# Nanobody design against endoribonuclease YoeB

The target is endoribonuclease YoeB from Lactobacillales.

Target sequence: MSQWIIIPHKLVKRDDIPKLEQASLKEDFNEIVAILKENPYSRVRRMEKLNPKNREIYSMRINVQHRVVYTIDKKQKLVKIWSAWSHYEQRVPKK

Starting nanobody, numbered sequentially like the target: QVQLQESGGGLVQPGGSLRLSCAASGTDFSSNTLGWYRQAPGKERELVASIYSSGSTGYAESVEGRFTISRDNVKNTLYLQMNSLKPEDTAMYYCRDFDDDSWGQGTQVTVSS

Backbone model:
């Protein structure tokens, strides 16, 4: 198994993806998902680790306004996408 | 509450076959990503096979070509068909629903000559 499992948060599926479709940004989102499936540590699309750095929360830019916010579980080979449109803080686990 | 219940494990000779089942309640498998994990004594739990709602599947290298993951959305049940079993397949096998972050209790598979 060479690919990572990508699981969007329920609110990404319900809220964020429809907004991305309406804004004609779904293809950019799909490209980021494809990148994450191959290697979630890729340093593309202005990838950054969000503050505070010890929370291990990452982002990749969809455009100047929006980003995919995600966490990586290396042991389970799984990536959870927490946000693709709205603020991510209310969705991600604290610590 | 989401509940996942595995069954179908047992003792089998090398080269044999088993079919594991995972019945779900409290969730609808049809739109979820599911998988099978296993844990051998002294090892960490590892992903064996996965299936997306689209039907797309993935397998660990160690089982590819021998194991087949499938689901029956009418019965709300996940399956793992295990063929050509080897002693290294001996483990506790767990069903997982990735969308609900839920696990079954496990079913033991023992492959012994």
């Amino acid at each position: 198994m060479s690919q990572w499992i990508i699981i969007p948060h329920k609110l990404v599926k319900r809220d964020d993806i429809p907004k991305l479709e309406q804004a004609s940004l779904k293809e950019d989102f799909n490209e980021i998902v494809a990148i994450l499936k191959e290697n979630p540590y890729s340093r593309v699309r202005r990838m950054e680790k969000l503050n505070p750095k010890n929370r291990e929360i990452y982002s990749m830019r969809i455009n100047v306004q929006h980003r995919v916010v995600y966490t990586i579980d290396k042991k389970q080979k799984l990536v959870k996408i927490w946000s693709a449109w709205s603020h991510y803080e209310q969705r991600v686990p604290k610590k | 509450q989401v509940q996942l219940q595995e069954s179908g494990g047992g003792l089998v000779q090398p080269g044999g076959s088993l079919r594991l089942s995972c019945a779900a309640s409290g969730t609808d498998f049809s739109s979820n990503t599911l998988g099978w994990y296993r844990q051998a004594p002294g090892k960490e739990r590892e992903l064996v096979a996965s299936i997306y709602s689209s039907g797309s599947t993935g397998y660990a290298e160690s089982v590819e070509g021998r194991f087949t993951i499938s689901r029956d959305n009418v019965k709300n049940t996940l399956y793992l068909q295990m063929n050509s079993l080897k002693p290294e397949d001996t483990a506790m096998y767990y069903c997982r629903d990735f969308d609900d972050d839920s696990w079954g209790q496990g079913t033991q598979v023992t492959v012994s000559s």

All structures and binding outcomes here are computed predictions, untested by experiment.

## The target's Ile5 to Ile7 strand and Lys13

The first mutant combined two binder replacements, Thr33 to Arg in CDR1 and Phe98 to Leu in CDR3. Thr33 had rested against target Ile7, and Phe98 against target Ile5, Ile7 and Leu78. The pair was predicted to reduce affinity, so the starting sequence remained the working design. No reliable pose emerged. A long, charged arginine may suit this nonpolar surface poorly, but the two effects could not be separated.

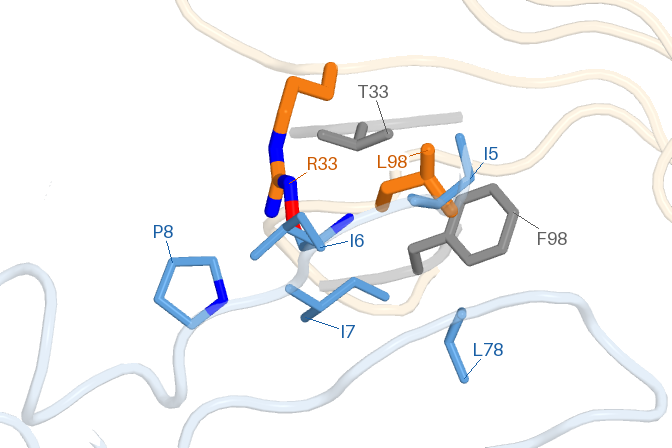
Thr33 to Arg and Phe98 to Leu near target Ile5, Ile7 and Leu78, with old side chains gray, new ones orange and target residues blue. These views use one predicted model apiece and draw its polar contacts as dashes; the description keeps to bonds found in a majority of the models.

Ser50 in CDR2, which grazed target Met1 and Ile5, was changed to Ala. This left predicted binding about as it was and was not kept. Ala50 settled against Ile5 in a shifted pose. The backbones of binder Ser31 and Arg45 gained hydrogen bonds to target Lys13 and Gln76 respectively, while binder Arg96 lost its bond to Gln76 and Phe98 left Ile5. Gains and losses may have cancelled.

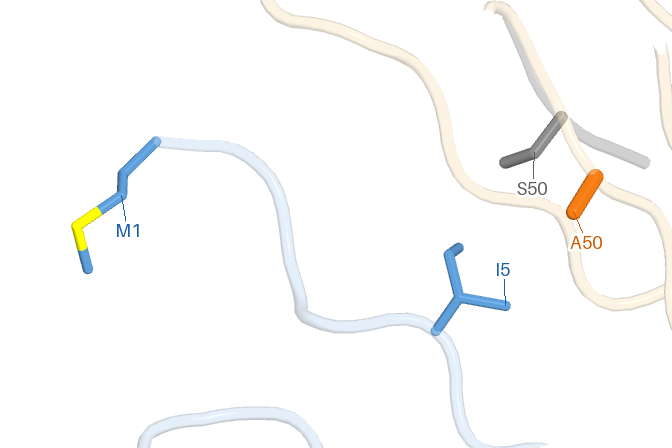
Ser50 to Ala beside target Met1 and Ile5.

Thr33 to Tyr put an aromatic ring on the binder position touching target Ile7. The mutant was classed as lowering predicted affinity and was dropped. It could not be placed with confidence, perhaps because the ring needed more room than the site offered.

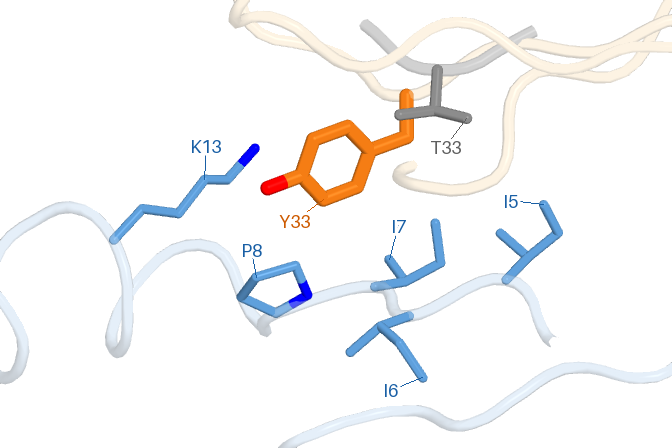
Thr33 to Tyr near target Ile5, Ile6, Ile7 and Lys13.

Thr33 to Asn with Phe98 to Ala again altered both binder residues lying on target Ile7. This mutant was expected to lose affinity and was set aside, with its pose uncertain. Both replacements removed nonpolar surface, a plausible cost, though neither was tested alone.

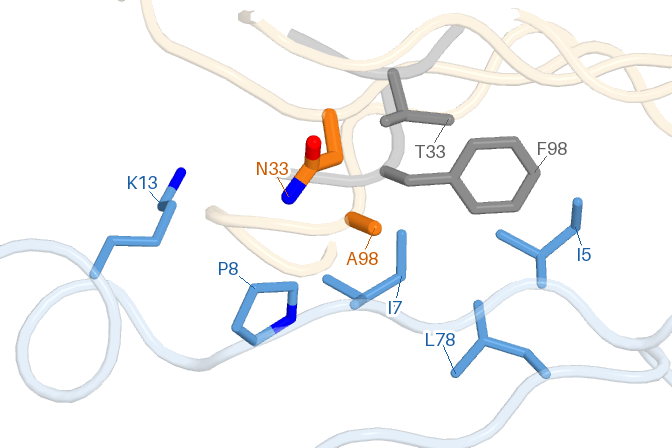
Thr33 to Asn and Phe98 to Ala near target Ile5, Ile7 and Leu78.

Ser31 to Gly removed a CDR1 side chain that only brushed target Lys13. The replacement was neutral for predicted affinity and was not adopted. With no dependable pose, contacts could not explain the result.

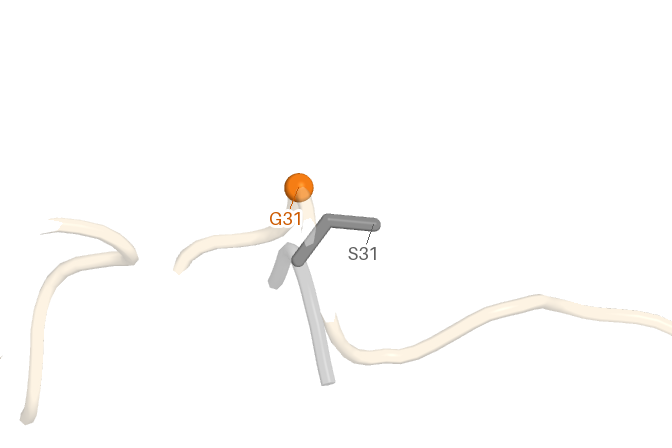
Ser31 to Gly, with no target residue close enough to be drawn.

## CDR2 near the target's N-terminus and Lys37

Binder Gly58, in faint contact with target Met1, was changed to Ile. Predicted binding barely moved, and Gly stayed. Ile58 lay against target Gln3, and the binder's Ser31 backbone bonded to Lys13. A hydrocarbon side chain probably had little to gain from a polar loop residue.

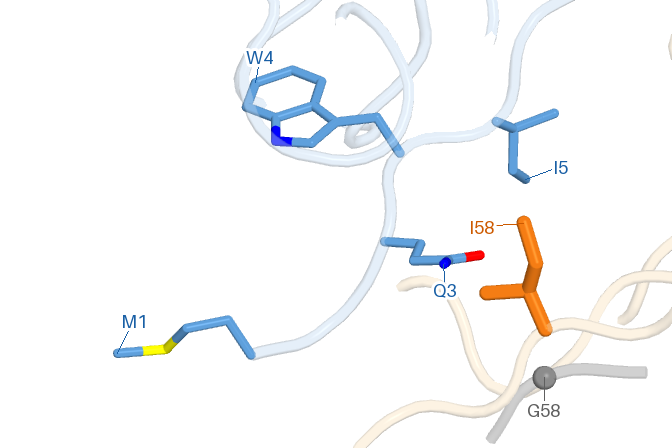
Gly58 to Ile near target Met1, Gln3, Trp4 and Ile5.

Ser56 to Glu added a negative charge at a CDR2 position with no consistent target contact. The mutant was rated affinity-enhancing in the prediction and became the working design. Glu56 formed a salt bridge with target Lys37, the likeliest source of the gain. Hydrogen bonds also appeared from the binder's Ser31 backbone to target Lys13, and from binder Tyr37 to target Gln76.

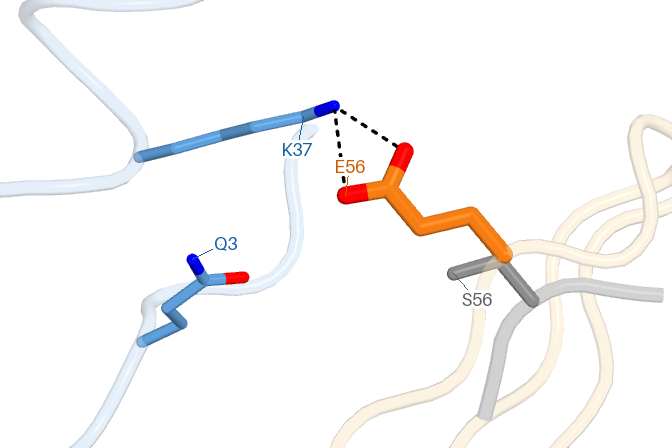
Ser56 to Glu near target Gln3 and Lys37.

## The nonpolar patch around target Ile5 and Ile7

Thr33 to Met placed a longer, flexible side chain where the binder met target Ile7. The mutant was predicted to lose affinity and was discarded. Its placement was unresolved. Since methionine is nonpolar, the trouble more likely lay in its length or shape.

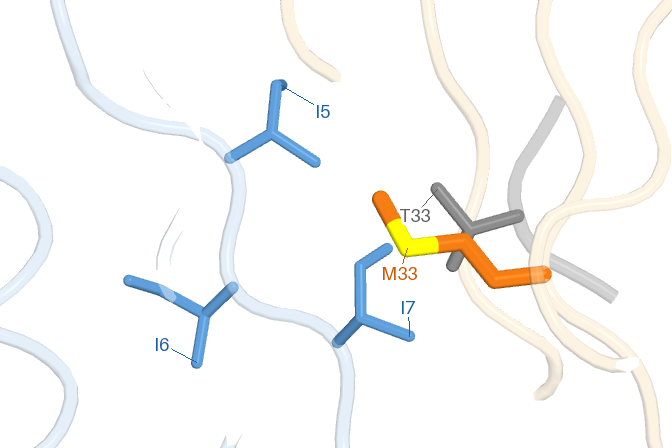
Thr33 to Met near target Ile5, Ile6 and Ile7.

Phe98 to Val shrank the binder side chain spanning target Ile5, Ile7 and Leu78. The replacement sharply reduced predicted affinity, and Phe was retained. No trustworthy pose was found. Valine was probably too short to cover all three residues.

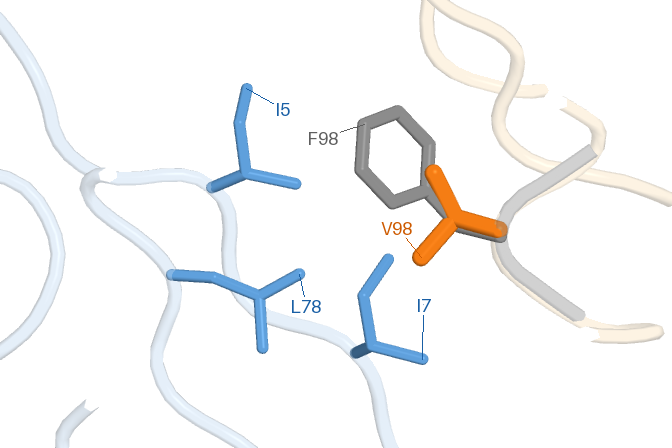
Phe98 to Val, laid onto the earlier design's pose, with target Ile5, Ile7 and Leu78.

Thr33 to Val exchanged a hydroxyl for a methyl in the binder residue beside target Ile7. It greatly strengthened predicted binding and entered the working design. Val33 only skimmed target Ile5 and Ile6, and binder Tyr37 lost its bond to Gln76, so contacts did not account for the gain. Valine may have kept threonine's compact, branched fit, which Tyr and Met lacked, while sparing the cost of burying a hydroxyl.

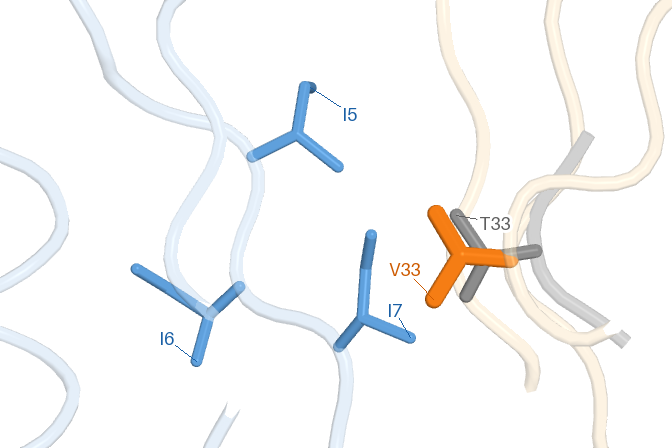
Thr33 to Val beside target Ile5, Ile6 and Ile7.

Ser50 to Gln lengthened a binder side chain that lightly touched target Ile5. The mutant was classed as preserving predicted affinity and was not taken forward. Gln50 made fuller contact with Ile5, apparently without net benefit in this design.

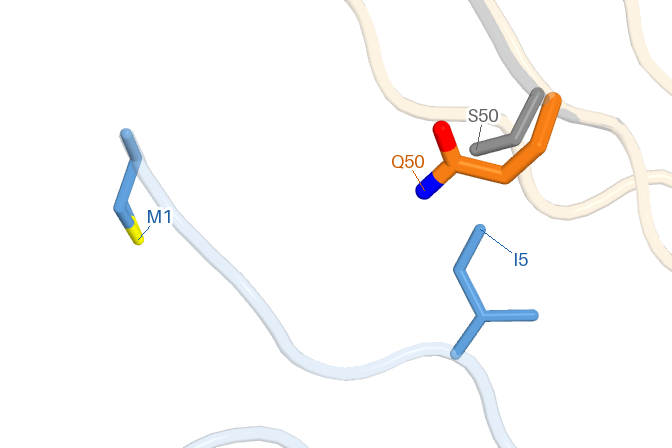
Ser50 to Gln near target Met1 and Ile5.

## Target Lys37, Leu78 and the N-terminal loop

Glu56 to Asp shortened the binder's salt-bridge partner for target Lys37. The mutant was expected to keep about the same affinity, and Glu stayed. Asp56 still made the bridge, suggesting that charge mattered more than length.

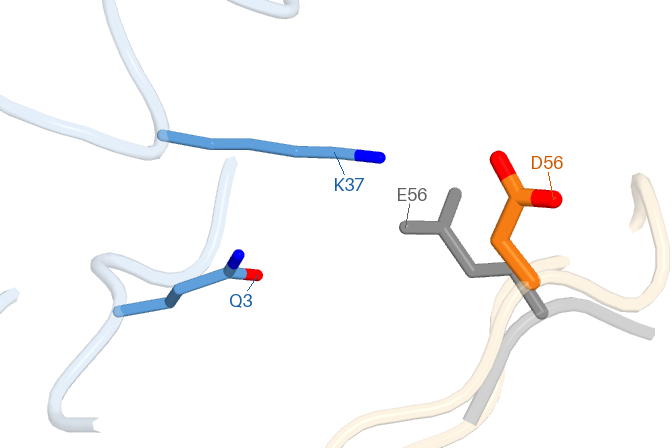
Glu56 to Asp near target Gln3 and Lys37.

Phe98 to Leu, now made alone, removed the binder's ring from target Ile5, Ile7 and Leu78. The replacement reduced predicted affinity and was rejected. Leu98 reached the same three residues, but probably covered them less fully than the broad ring had. That would also fit the steeper loss with the smaller valine.

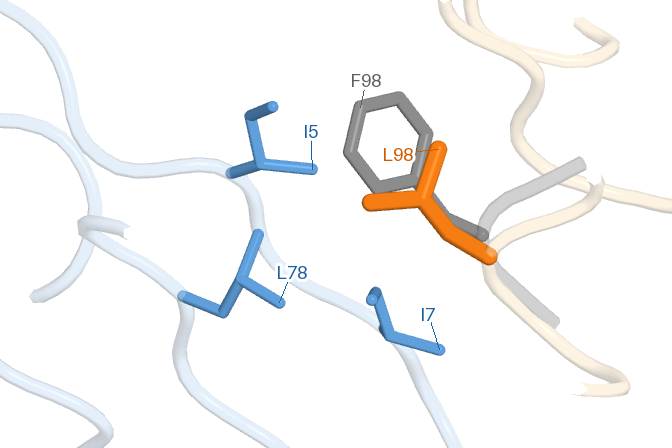
Phe98 to Leu against target Ile5, Ile7 and Leu78.

The next mutant paired Ser30 to Pro in CDR1 with Gly58 to Asn in CDR2. Ser30 had no persistent target contact, and Gly58 grazed target Met1. Together they strengthened predicted binding, and both joined the working design. Pro30 stayed clear of the target, while Asn58 brushed target Ser2 and Gln3. Proline may have stiffened CDR1, or asparagine may have suited the polar loop, but neither could be credited alone.

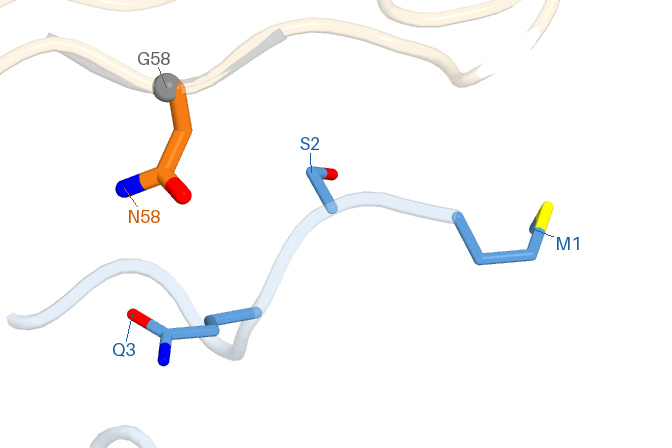
Gly58 to Asn near target Met1, Ser2 and Gln3.

Phe98 to Val was repeated in this updated binder, where the ring still lay across target Ile5, Ile7 and Leu78. The mutant was rated strongly affinity-lowering in the prediction and was dropped. Its pose was again uncertain, so the intervening gains did not appear to relax the need for a large side chain.

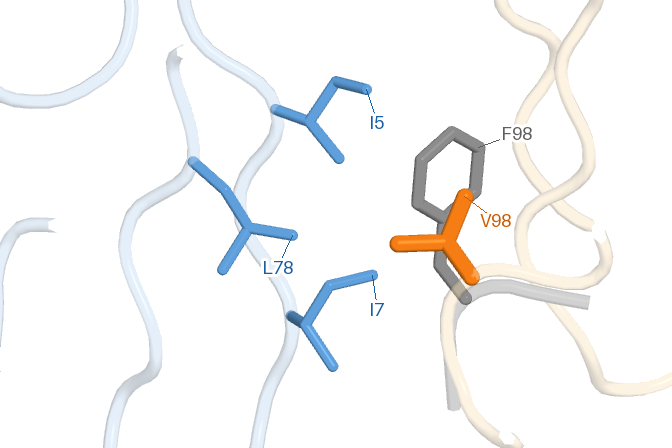
Phe98 to Val near target Ile5, Ile7 and Leu78.

## Polar contacts around the isoleucine strand

Ser31 to Trp was combined with Tyr59 to Thr. Binder Ser31 had bonded to target Lys13 through both backbone and side chain, while binder Tyr59 grazed target Ser2. The mutant was predicted to lose a great deal of affinity and was not kept. Trp31 retained only the backbone bond, and Thr59 had no lasting contact. The lost hydroxyl bond, tryptophan's bulk or the missing tyrosine could each have contributed.

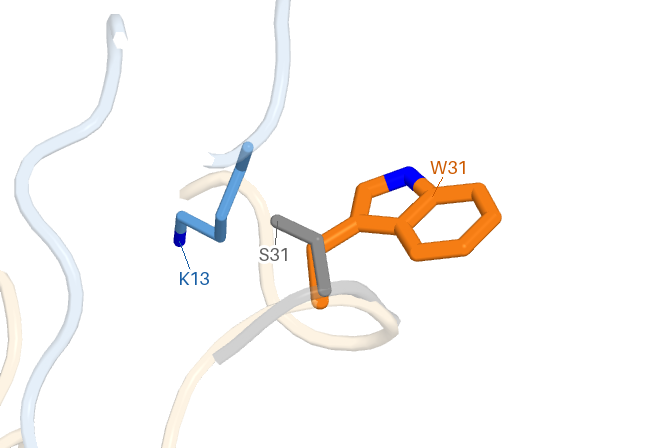
Ser31 to Trp beside target Lys13.

Glu56 to Trp with Arg96 to Leu replaced the binder residues making the salt bridge to target Lys37 and a hydrogen bond to target Gln76. The pair severely reduced predicted affinity and was discarded. No convincing pose remained. Neither new side chain could reproduce the old interaction, though their shares of the loss were unknown.

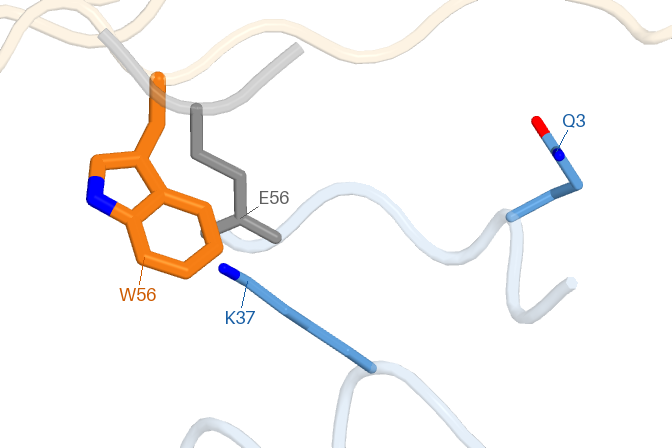
Glu56 to Trp near target Gln3 and Lys37.

Ser50 to Gln was revisited, with the binder's serine still just touching target Ile5. This time it strengthened predicted binding and entered the working design. Gln50 lay against Ile5, while binder framework residue Leu47 lost that contact. Gln50 had made the same contact in the earlier, neutral mutant, so the benefit may have depended on Pro30 or Asn58, both added since.

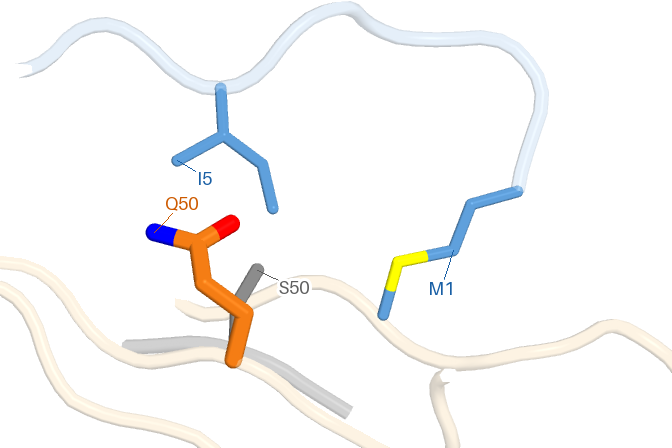
Ser50 to Gln beside target Met1 and Ile5.

Arg96 to Thr shortened the CDR3 residue hydrogen-bonded to target Gln76. The mutant was classed as lowering predicted affinity steeply, and Arg was retained. It had no reliable pose. Threonine is polar but probably could not reach Gln76, and it also lacks arginine's charge.

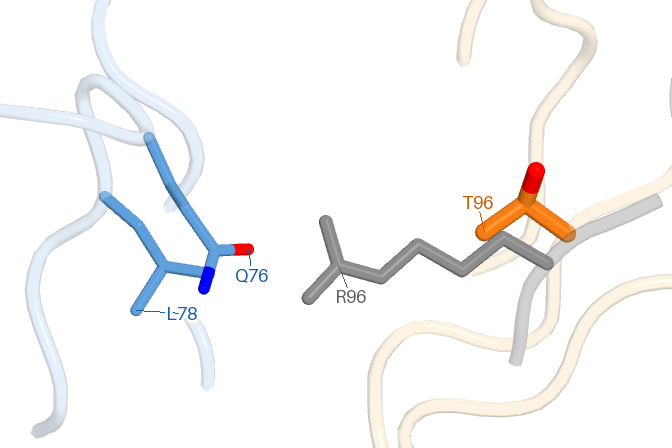
Arg96 to Thr near target Gln76 and Leu78.

## What the target favors

The best design carried Ser30 to Pro, Thr33 to Val, Ser50 to Gln, Ser56 to Glu and Gly58 to Asn. It was predicted to bind far better than the start, with a confidently modelled interface.

Final sequence: QVQLQESGGGLVQPGGSLRLSCAASGTDFPSNVLGWYRQAPGKERELVAQIYSSGETNYAESVEGRFTISRDNVKNTLYLQMNSLKPEDTAMYYCRDFDDDSWGQGTQVTVSS

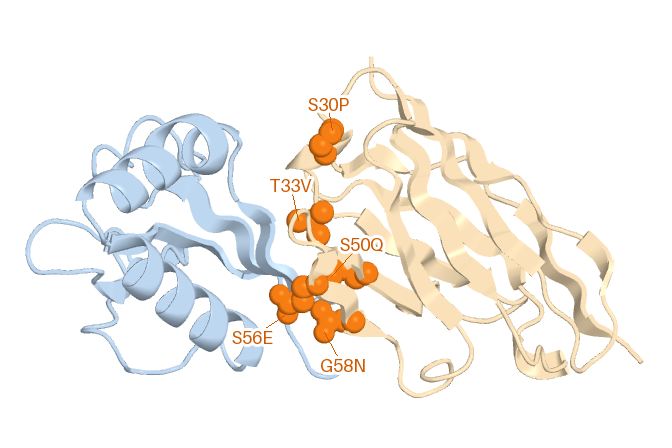
The final complex, with the target pale blue, the binder pale orange and side chains that differ from the start as orange spheres.

The predictions favored close nonpolar coverage of target Ile5, Ile7 and Leu78. Binder position 98 did best with the large ring of Phe, and position 33 with a small, branched Val, which rested on Ile7 in the final model. Gln50 added contact with Ile5, although its benefit depended on the surrounding sequence.

Around that patch, the predictions favored an acid at binder position 56, Glu or Asp, for target Lys37, and the long Arg96 for target Gln76. Binder Ser31, Asn32 and Asp99 engaged target Lys13, Tyr52 bonded to the target's Ile6 backbone and touched Ile6 and Lys37, and Leu47 and Asn58 lay against target Met1. Asn32, Leu47, Tyr52 and Asp99 were never varied, and Pro30 and Asn58 were supported only as a pair.

The predictions argued against enlarging position 33, shrinking position 98 or shortening Arg96. Tryptophan at 31 or 56 also fared badly, though each was tried only alongside another replacement.